# Fitting a Nanobody to RelE

A tyrosine on a short loop between a strand and a helix marks this site on RelE, a bacterial addiction module toxin. Around it lie hydrophobic side chains, charged helical residues and the C-terminal tail. All structures and binding effects here are computed, not measured.

Target sequence: MKLEFIYYSTRVERVILGLPKDLLTDFFAVQKMMIENGPNLGLPYTRAMGDGLFEIRLEAKDNIARVFYCTFKKSNIVILHSFIKKTRTTPDRELQLAKKRLKEVKQNG

Starting nanobody: DVQLQESGGGLVQAGGSLRLSCAASGSIDDFDYVGWWRQAPGKEREFVARIFIKIGPNLADSVKGRFTISIDSAENTLALQMNRLKPEDTAVYYCFAHDYGSYWGQGTQVTVSS

This is the structural model for those sequences.
Amino acid sequence: MKLEFIYYSTRVERVILGLPKDLLTDFFAVQKMMIENGPNLGLPYTRAMGDGLFEIRLEAKDNIARVFYCTFKKSNIVILHSFIKKTRTTPDRELQLAKKRLKEVKQNG
Amino acid sequence: DVQLQESGGGLVQAGGSLRLSCAASGSIDDFDYVGWWRQAPGKEREFVARIFIKIGPNLADSVKGRFTISIDSAENTLALQMNRLKPEDTAVYYCFAHDYGSYWGQGTQVTVSS
């Protein structure tokens, strides 16, 4: 069973594909590792955030980004939200949006 | 700017079926998700079913196996097929769409008699 990446929305997909080139390259590298090794690689690549929320950690020379995701059914990763970090800590609004979308995706189950 | 128009509500006997439709002003495929909520008298509005355009459908546990949600791309409509209806399904059913904003239809009454 192959691990498949699904975006929460077309807009989330556009944000990911519009990342600076170095961050986007890092995203595809992590994605490839996840396909080969499973949805939870662990630090430095991914981190469990609790309650079924996870983050992919993207770092490049001039930029840092975070990509929130969850598992969905046995073989799907749903990309919920992403942002470029402007501070050392994740702004609460970014985390709360990811948590809201997680709840929406999981509501029937 | 987004307009949603429900149709198909009415009175039906318990055990019967009813199909609701929702027409949208603009392509349904451009939303994050579209769906149905309902509100019975004296109760809070509750989730019934939704389709995430990129992910697929999910349904409330209370309607799984009885209701089916679908999009007709040719007609640009969202549908809710309701089978084996029960009196507790009696409510106003609202079409809902979400992208950057949230959009509601006016509602259509479904009444299930015993």

Numbering is sequential along each chain, not by an antibody scheme. Every mutation is in the binder, and each variant is built on and compared with the template, the best design so far.

## Variant 1

Q: Binder Tyr33 in CDR1 packs against target Glu104 and hydrogen-bonds to it, while Asn58 in CDR2 grazes target Glu104 and Asn108. What does Tyr33Leu/Asn58Lys do?

A: It brings a large predicted loss and is dropped. No reliable binding pose emerges. Losing the tyrosine's contacts may matter, but the mutations cannot be judged separately.

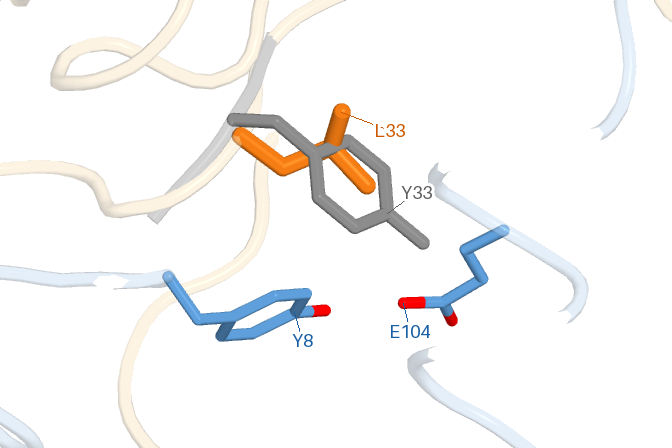
Tyr33Leu laid onto the template's pose, with the old side chain gray, the new one orange, and target Tyr8 and Glu104 blue. Each close-up shows one of several predicted models, with close polar atoms joined by dashes; the text goes by what most predictions agree on, which may be fewer bonds.

## Variant 2

Q: Binder Lys54 in CDR2 rests against target Tyr8 and Ser9 and forms a salt bridge with Glu13. How does Tyr33Trp/Lys54Leu fare, which also enlarges the ring on target Glu104?

A: Predicted binding is about the same, so the template stays. Trp33 keeps the packing and hydrogen bond, while Leu54 lies against target Tyr7, Ser9 and Thr10. That packing, or the larger ring, may offset the lost salt bridge.

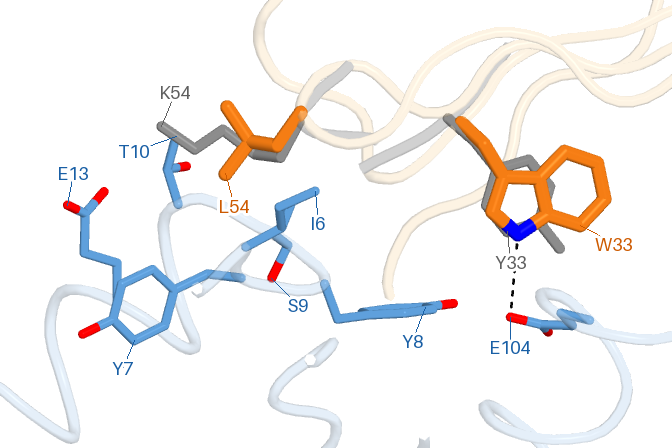
Tyr33Trp/Lys54Leu with target Tyr7, Ser9, Thr10, Glu13 and Glu104.

## Variant 3

Q: In CDR2, Ile55 nestles against target Ile6, Phe72 and Val78, and Leu59 brushes target Asn108. What follows from Ile55Phe/Leu59Gly?

A: The pair is predicted to destabilize the complex greatly and is discarded. The binder's placement becomes uncertain. Phenylalanine may crowd the hydrophobic patch, or glycine may loosen the backbone.

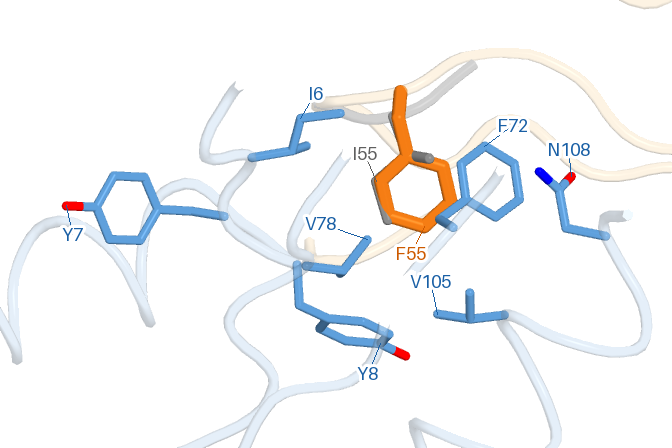
Ile55Phe with target Ile6, Phe72 and Val78.

## Variant 4

Q: Arg50 in CDR2 just reaches target Glu104 and Gln107, and Tyr100 in CDR3 leans on target Arg11. What is the effect of Arg50Gly/Tyr100Phe?

A: A large predicted loss leaves the template in place. Without a dependable pose, it is unclear whether removing the arginine side chain or the tyrosine hydroxyl matters more.

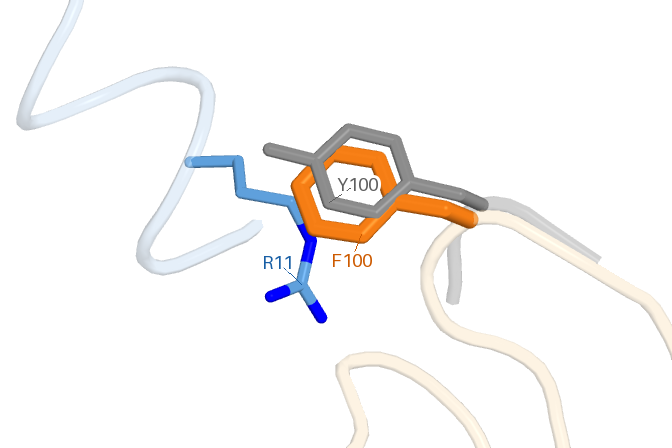
Tyr100Phe laid onto the template's pose, with target Arg11.

## Variant 5

Q: Phe31 in CDR1 has no steady target contact, and binder Asn58 only skims target Glu104 and Asn108. What about Phe31Tyr/Asn58Asp?

A: This variant is predicted to impair binding severely and is set aside. It has no convincing pose. Aspartate could repel target Glu104, though an effect on CDR1's shape is also possible.

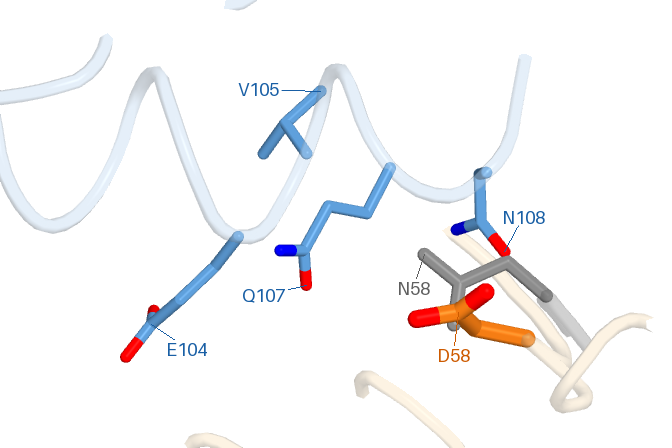
Asn58Asp with target Glu104, Val105, Gln107 and Asn108.

## Variant 6

Q: Phe52 in CDR2 packs against target Tyr8, Glu104 and Val105. What happens when Phe52Tyr adds a hydroxyl?

A: The predicted loss is large, and phenylalanine stays. No trustworthy pose shows why, but the hydroxyl may lack room or a hydrogen-bond partner.

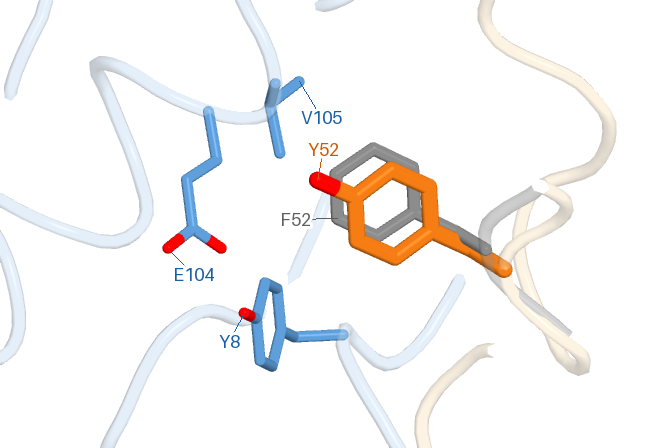
Phe52Tyr with target Tyr8, Glu104 and Val105.

## Variant 7

Q: Binder Arg50 makes only glancing contact with target Glu104 and Gln107. How does Arg50Lys compare?

A: It is predicted to improve binding and becomes the template. Lys50 hydrogen-bonds to the backbone of target Glu104. The charge is unchanged, so the compact amine probably reaches that carbonyl more easily than arginine's broad guanidinium group.

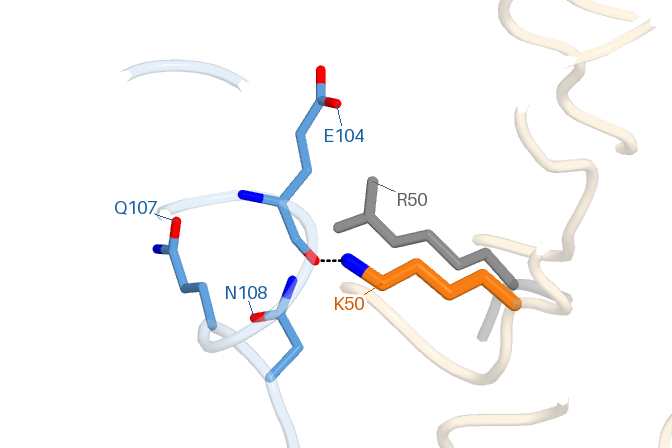
Arg50Lys with target Glu104, Gln107 and Asn108.

## Variant 8

Q: With Lys50 in place, binder Phe52 still contacts target Tyr8, Glu104 and Val105. What does Phe52Tyr do here?

A: Again it is predicted to destabilize the complex greatly and is rejected. The pose is unresolved in both backgrounds, suggesting that this spot suits a ring with a nonpolar tip.

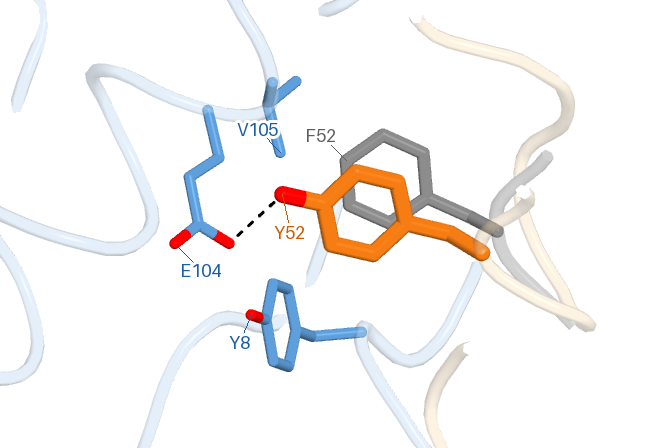
Phe52Tyr beside target Tyr8, Glu104 and Val105.

## Variant 9

Q: Binder Lys54 now lies along target Tyr8, Ser9 and Thr10 and pairs with Glu13. What comes of Lys54Gly?

A: A large predicted loss results, so lysine is kept. The complex cannot be modelled reliably. Glycine removes both side-chain packing and charge, and may also make the loop too flexible.

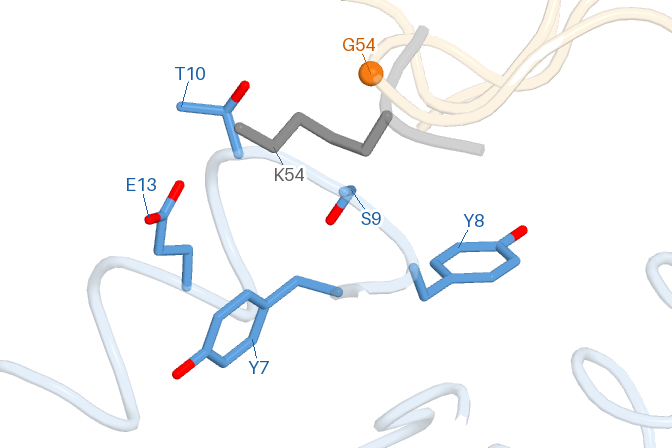
Lys54Gly laid onto the template's pose, with target Tyr8, Ser9, Thr10 and Glu13.

## Variant 10

Q: Binder Tyr33 rests on target Glu104 in this template. How does Tyr33Asn fare?

A: It is predicted to impair binding sharply and is dropped, with no clear pose. Since the tryptophan variant holds up and the leucine variant does not, a broad aromatic surface seems useful, although both carry a second mutation.

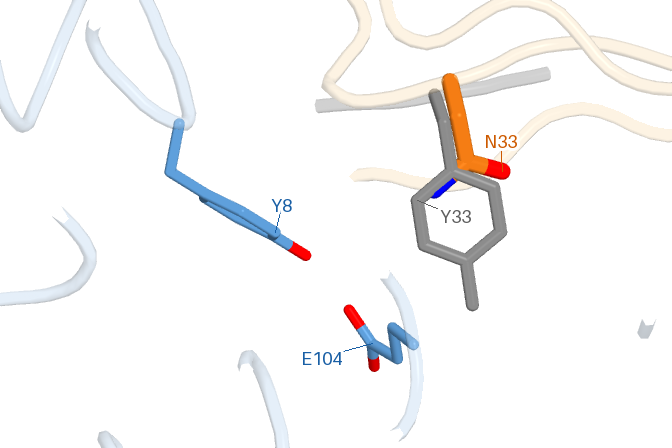
Tyr33Asn with target Tyr8 and Glu104.

## Variant 11

Q: Binder Asn58 now hydrogen-bonds to the backbone of target Gln107. What does Asn58Tyr change?

A: It yields a predicted gain and joins Lys50 in the template. Tyr58 packs against target Phe72 and Val105 and hydrogen-bonds to the Val105 backbone. New hydrogen bonds also link binder Lys50 to the target Gly109 backbone, and the binder Leu59 backbone to target Asn108. The ring likely extends hydrophobic coverage while helping the target's tail settle.

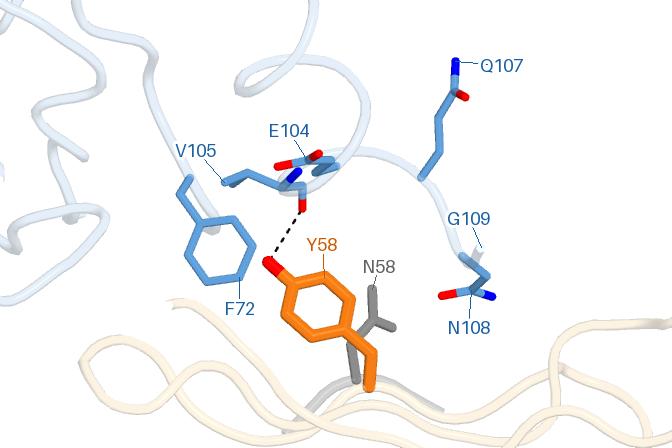
Asn58Tyr with target Phe72, Val105, Gln107, Asn108 and Gly109.

## Variant 12

Q: Binder Tyr58 covers target Phe72 and Val105 and bonds to the latter's backbone. What is the result of Tyr58Leu?

A: The result is a predicted loss, and tyrosine stays. Leu58 touches target Gln107 instead. Binder Phe47, Lys50 and Asp61 find new contacts on the tail, but binder Trp37 and Phe47 leave target Gly109, and binder Asp30 loses its backbone hydrogen bond to target Arg11. Hydrophobicity alone apparently cannot replace tyrosine's reach and hydrogen bonding.

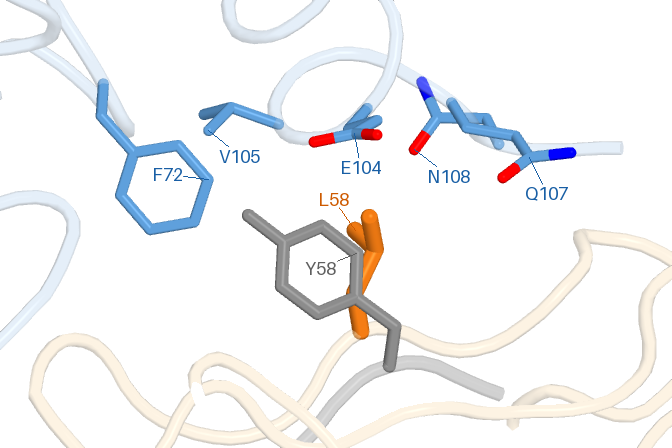
Tyr58Leu with target Phe72, Val105 and Gln107.

## Variant 13

Q: Binder Ile55 currently touches target Ile6 and Phe72. What happens when Ile55Leu moves the side chain's branch point?

A: The mutation is predicted to destabilize the complex and is not kept. Leu55 contacts target Ile6, Val78 and Val105 but leaves Phe72, while binder Lys54 picks up target Tyr7. Isoleucine's fit against Phe72 may matter more than these additions.

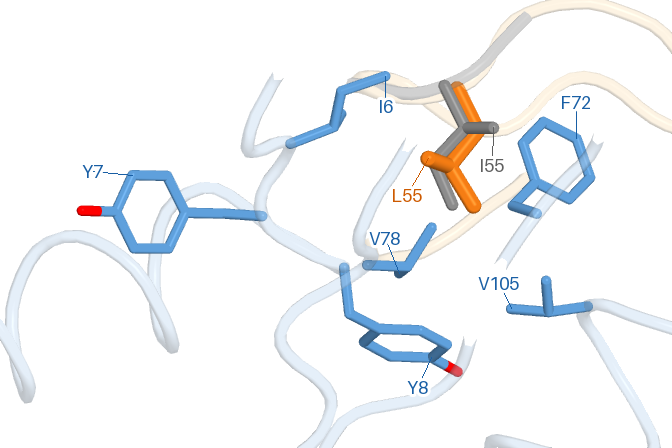
Ile55Leu with target Ile6, Phe72, Val78 and Val105.

## Variant 14

Q: Binder Lys54 contacts target Tyr8 and Ser9 and pairs with Glu13. How does Lys54Ala compare?

A: It causes a large predicted loss and is discarded, with no dependable pose. Alanine fares like glycine, so flexibility alone is an unlikely explanation. Given the tolerated leucine variant, this position probably needs enough length to pack against the target loop.

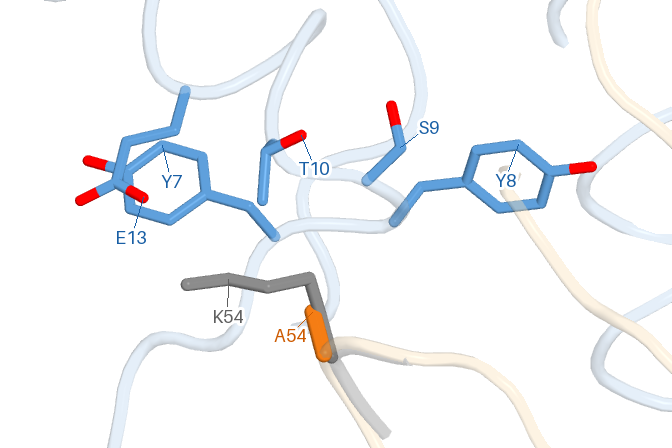
Lys54Ala with target Tyr8, Ser9 and Glu13.

## Variant 15

Q: Asp30 in CDR1 hydrogen-bonds through its backbone to target Arg11, and binder Lys54 engages target Tyr8, Ser9 and Glu13. What does Asp30Glu/Lys54Arg do?

A: Predicted binding is essentially unchanged, and the template stands. Glu30 keeps the backbone bond and adds a salt bridge to target Arg14, while Arg54 reproduces lysine's contacts. The extra ion pair may barely repay the cost of displacing water.

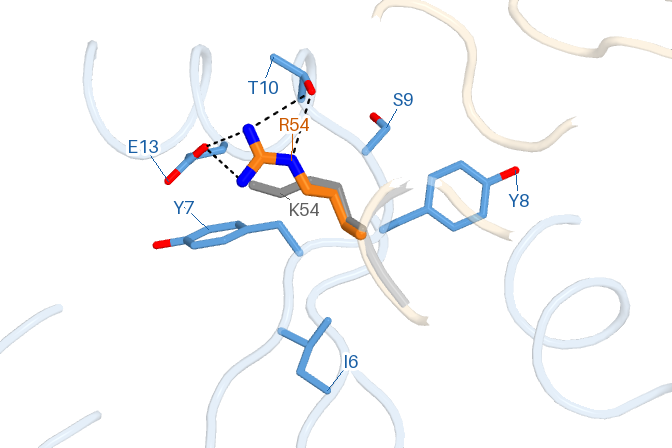
Lys54Arg with target Tyr8, Ser9 and Glu13.

## Variant 16

Q: Asp99 in CDR3 grazes target Arg11, and binder Lys54 still meets target Tyr8, Ser9 and Glu13. What follows from Lys54Arg/Asp99Val?

A: The pair is predicted to stabilize the complex and is adopted. Arg54 keeps lysine's contacts and adds a hydrogen bond to target Thr10, while Val99 only skims target Arg11. Binder Ile55 gains contact with target Val105, and binder Asp32 loses target Ser9. The new bond may help, but arginine brings no gain alongside Asp30Glu, so neither mutation can take sole credit.

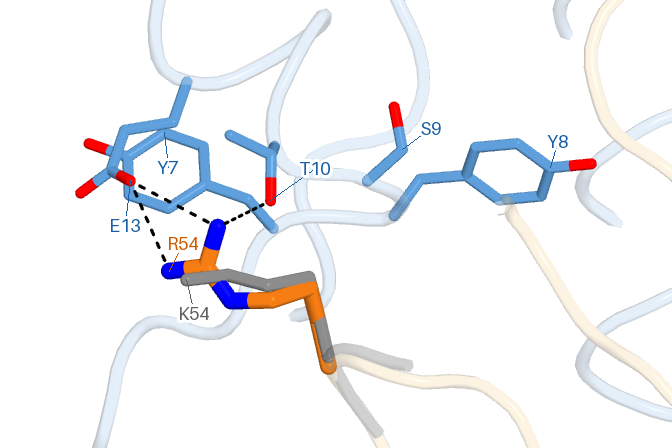
Lys54Arg with target Tyr8, Ser9, Thr10 and Glu13.

## What RelE wants from a binder

The best design carries Arg50Lys/Lys54Arg/Asn58Tyr/Asp99Val, a large predicted gain over the start.

Final sequence: DVQLQESGGGLVQAGGSLRLSCAASGSIDDFDYVGWWRQAPGKEREFVAKIFIRIGPYLADSVKGRFTISIDSAENTLALQMNRLKPEDTAVYYCFAHVYGSYWGQGTQVTVSS

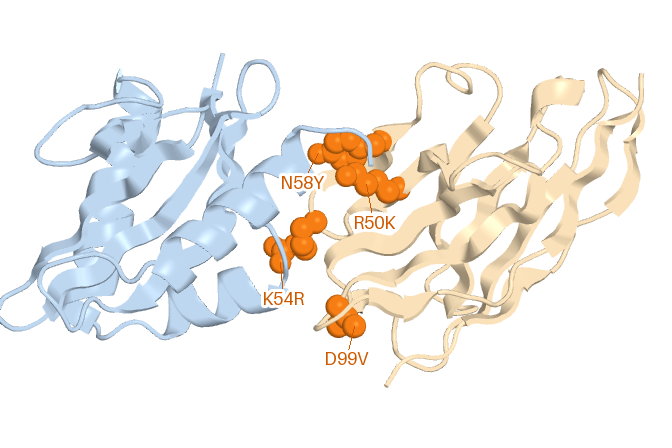
The whole final complex, with the target pale blue, the binder pale orange and the side chains that differ from the start as orange spheres.

The predictions favor an interface led by CDR2. Binder Phe52 sits against target Tyr8, Glu104 and Val105, while binder Ile55 and Tyr58 together cover the hydrophobic patch of target Ile6, Phe72, Val78 and Val105. Lysine suits binder position 50, where it hydrogen-bonds to the backbone of target Glu104, Gln107 and Gly109. Binder position 54 favors a long side chain, with arginine reaching target Thr10 and Glu13, and position 33 favors an aromatic ring on target Glu104.

Around this core in the model, binder Asp30, Asp32 and Tyr100 engage target Arg11, and binder His98 hydrogen-bonds to target Lys100. Binder Trp37, Phe47 and Leu59 hold the target's tail. None of these supporting residues is tested alone.

The predictions argue against tyrosine at binder position 52, glycine or alanine at 54, asparagine at 33, and leucine at 55 or 58. Even conservative substitutions can carry a predicted cost, so side-chain shape deserves as much attention here as chemical class.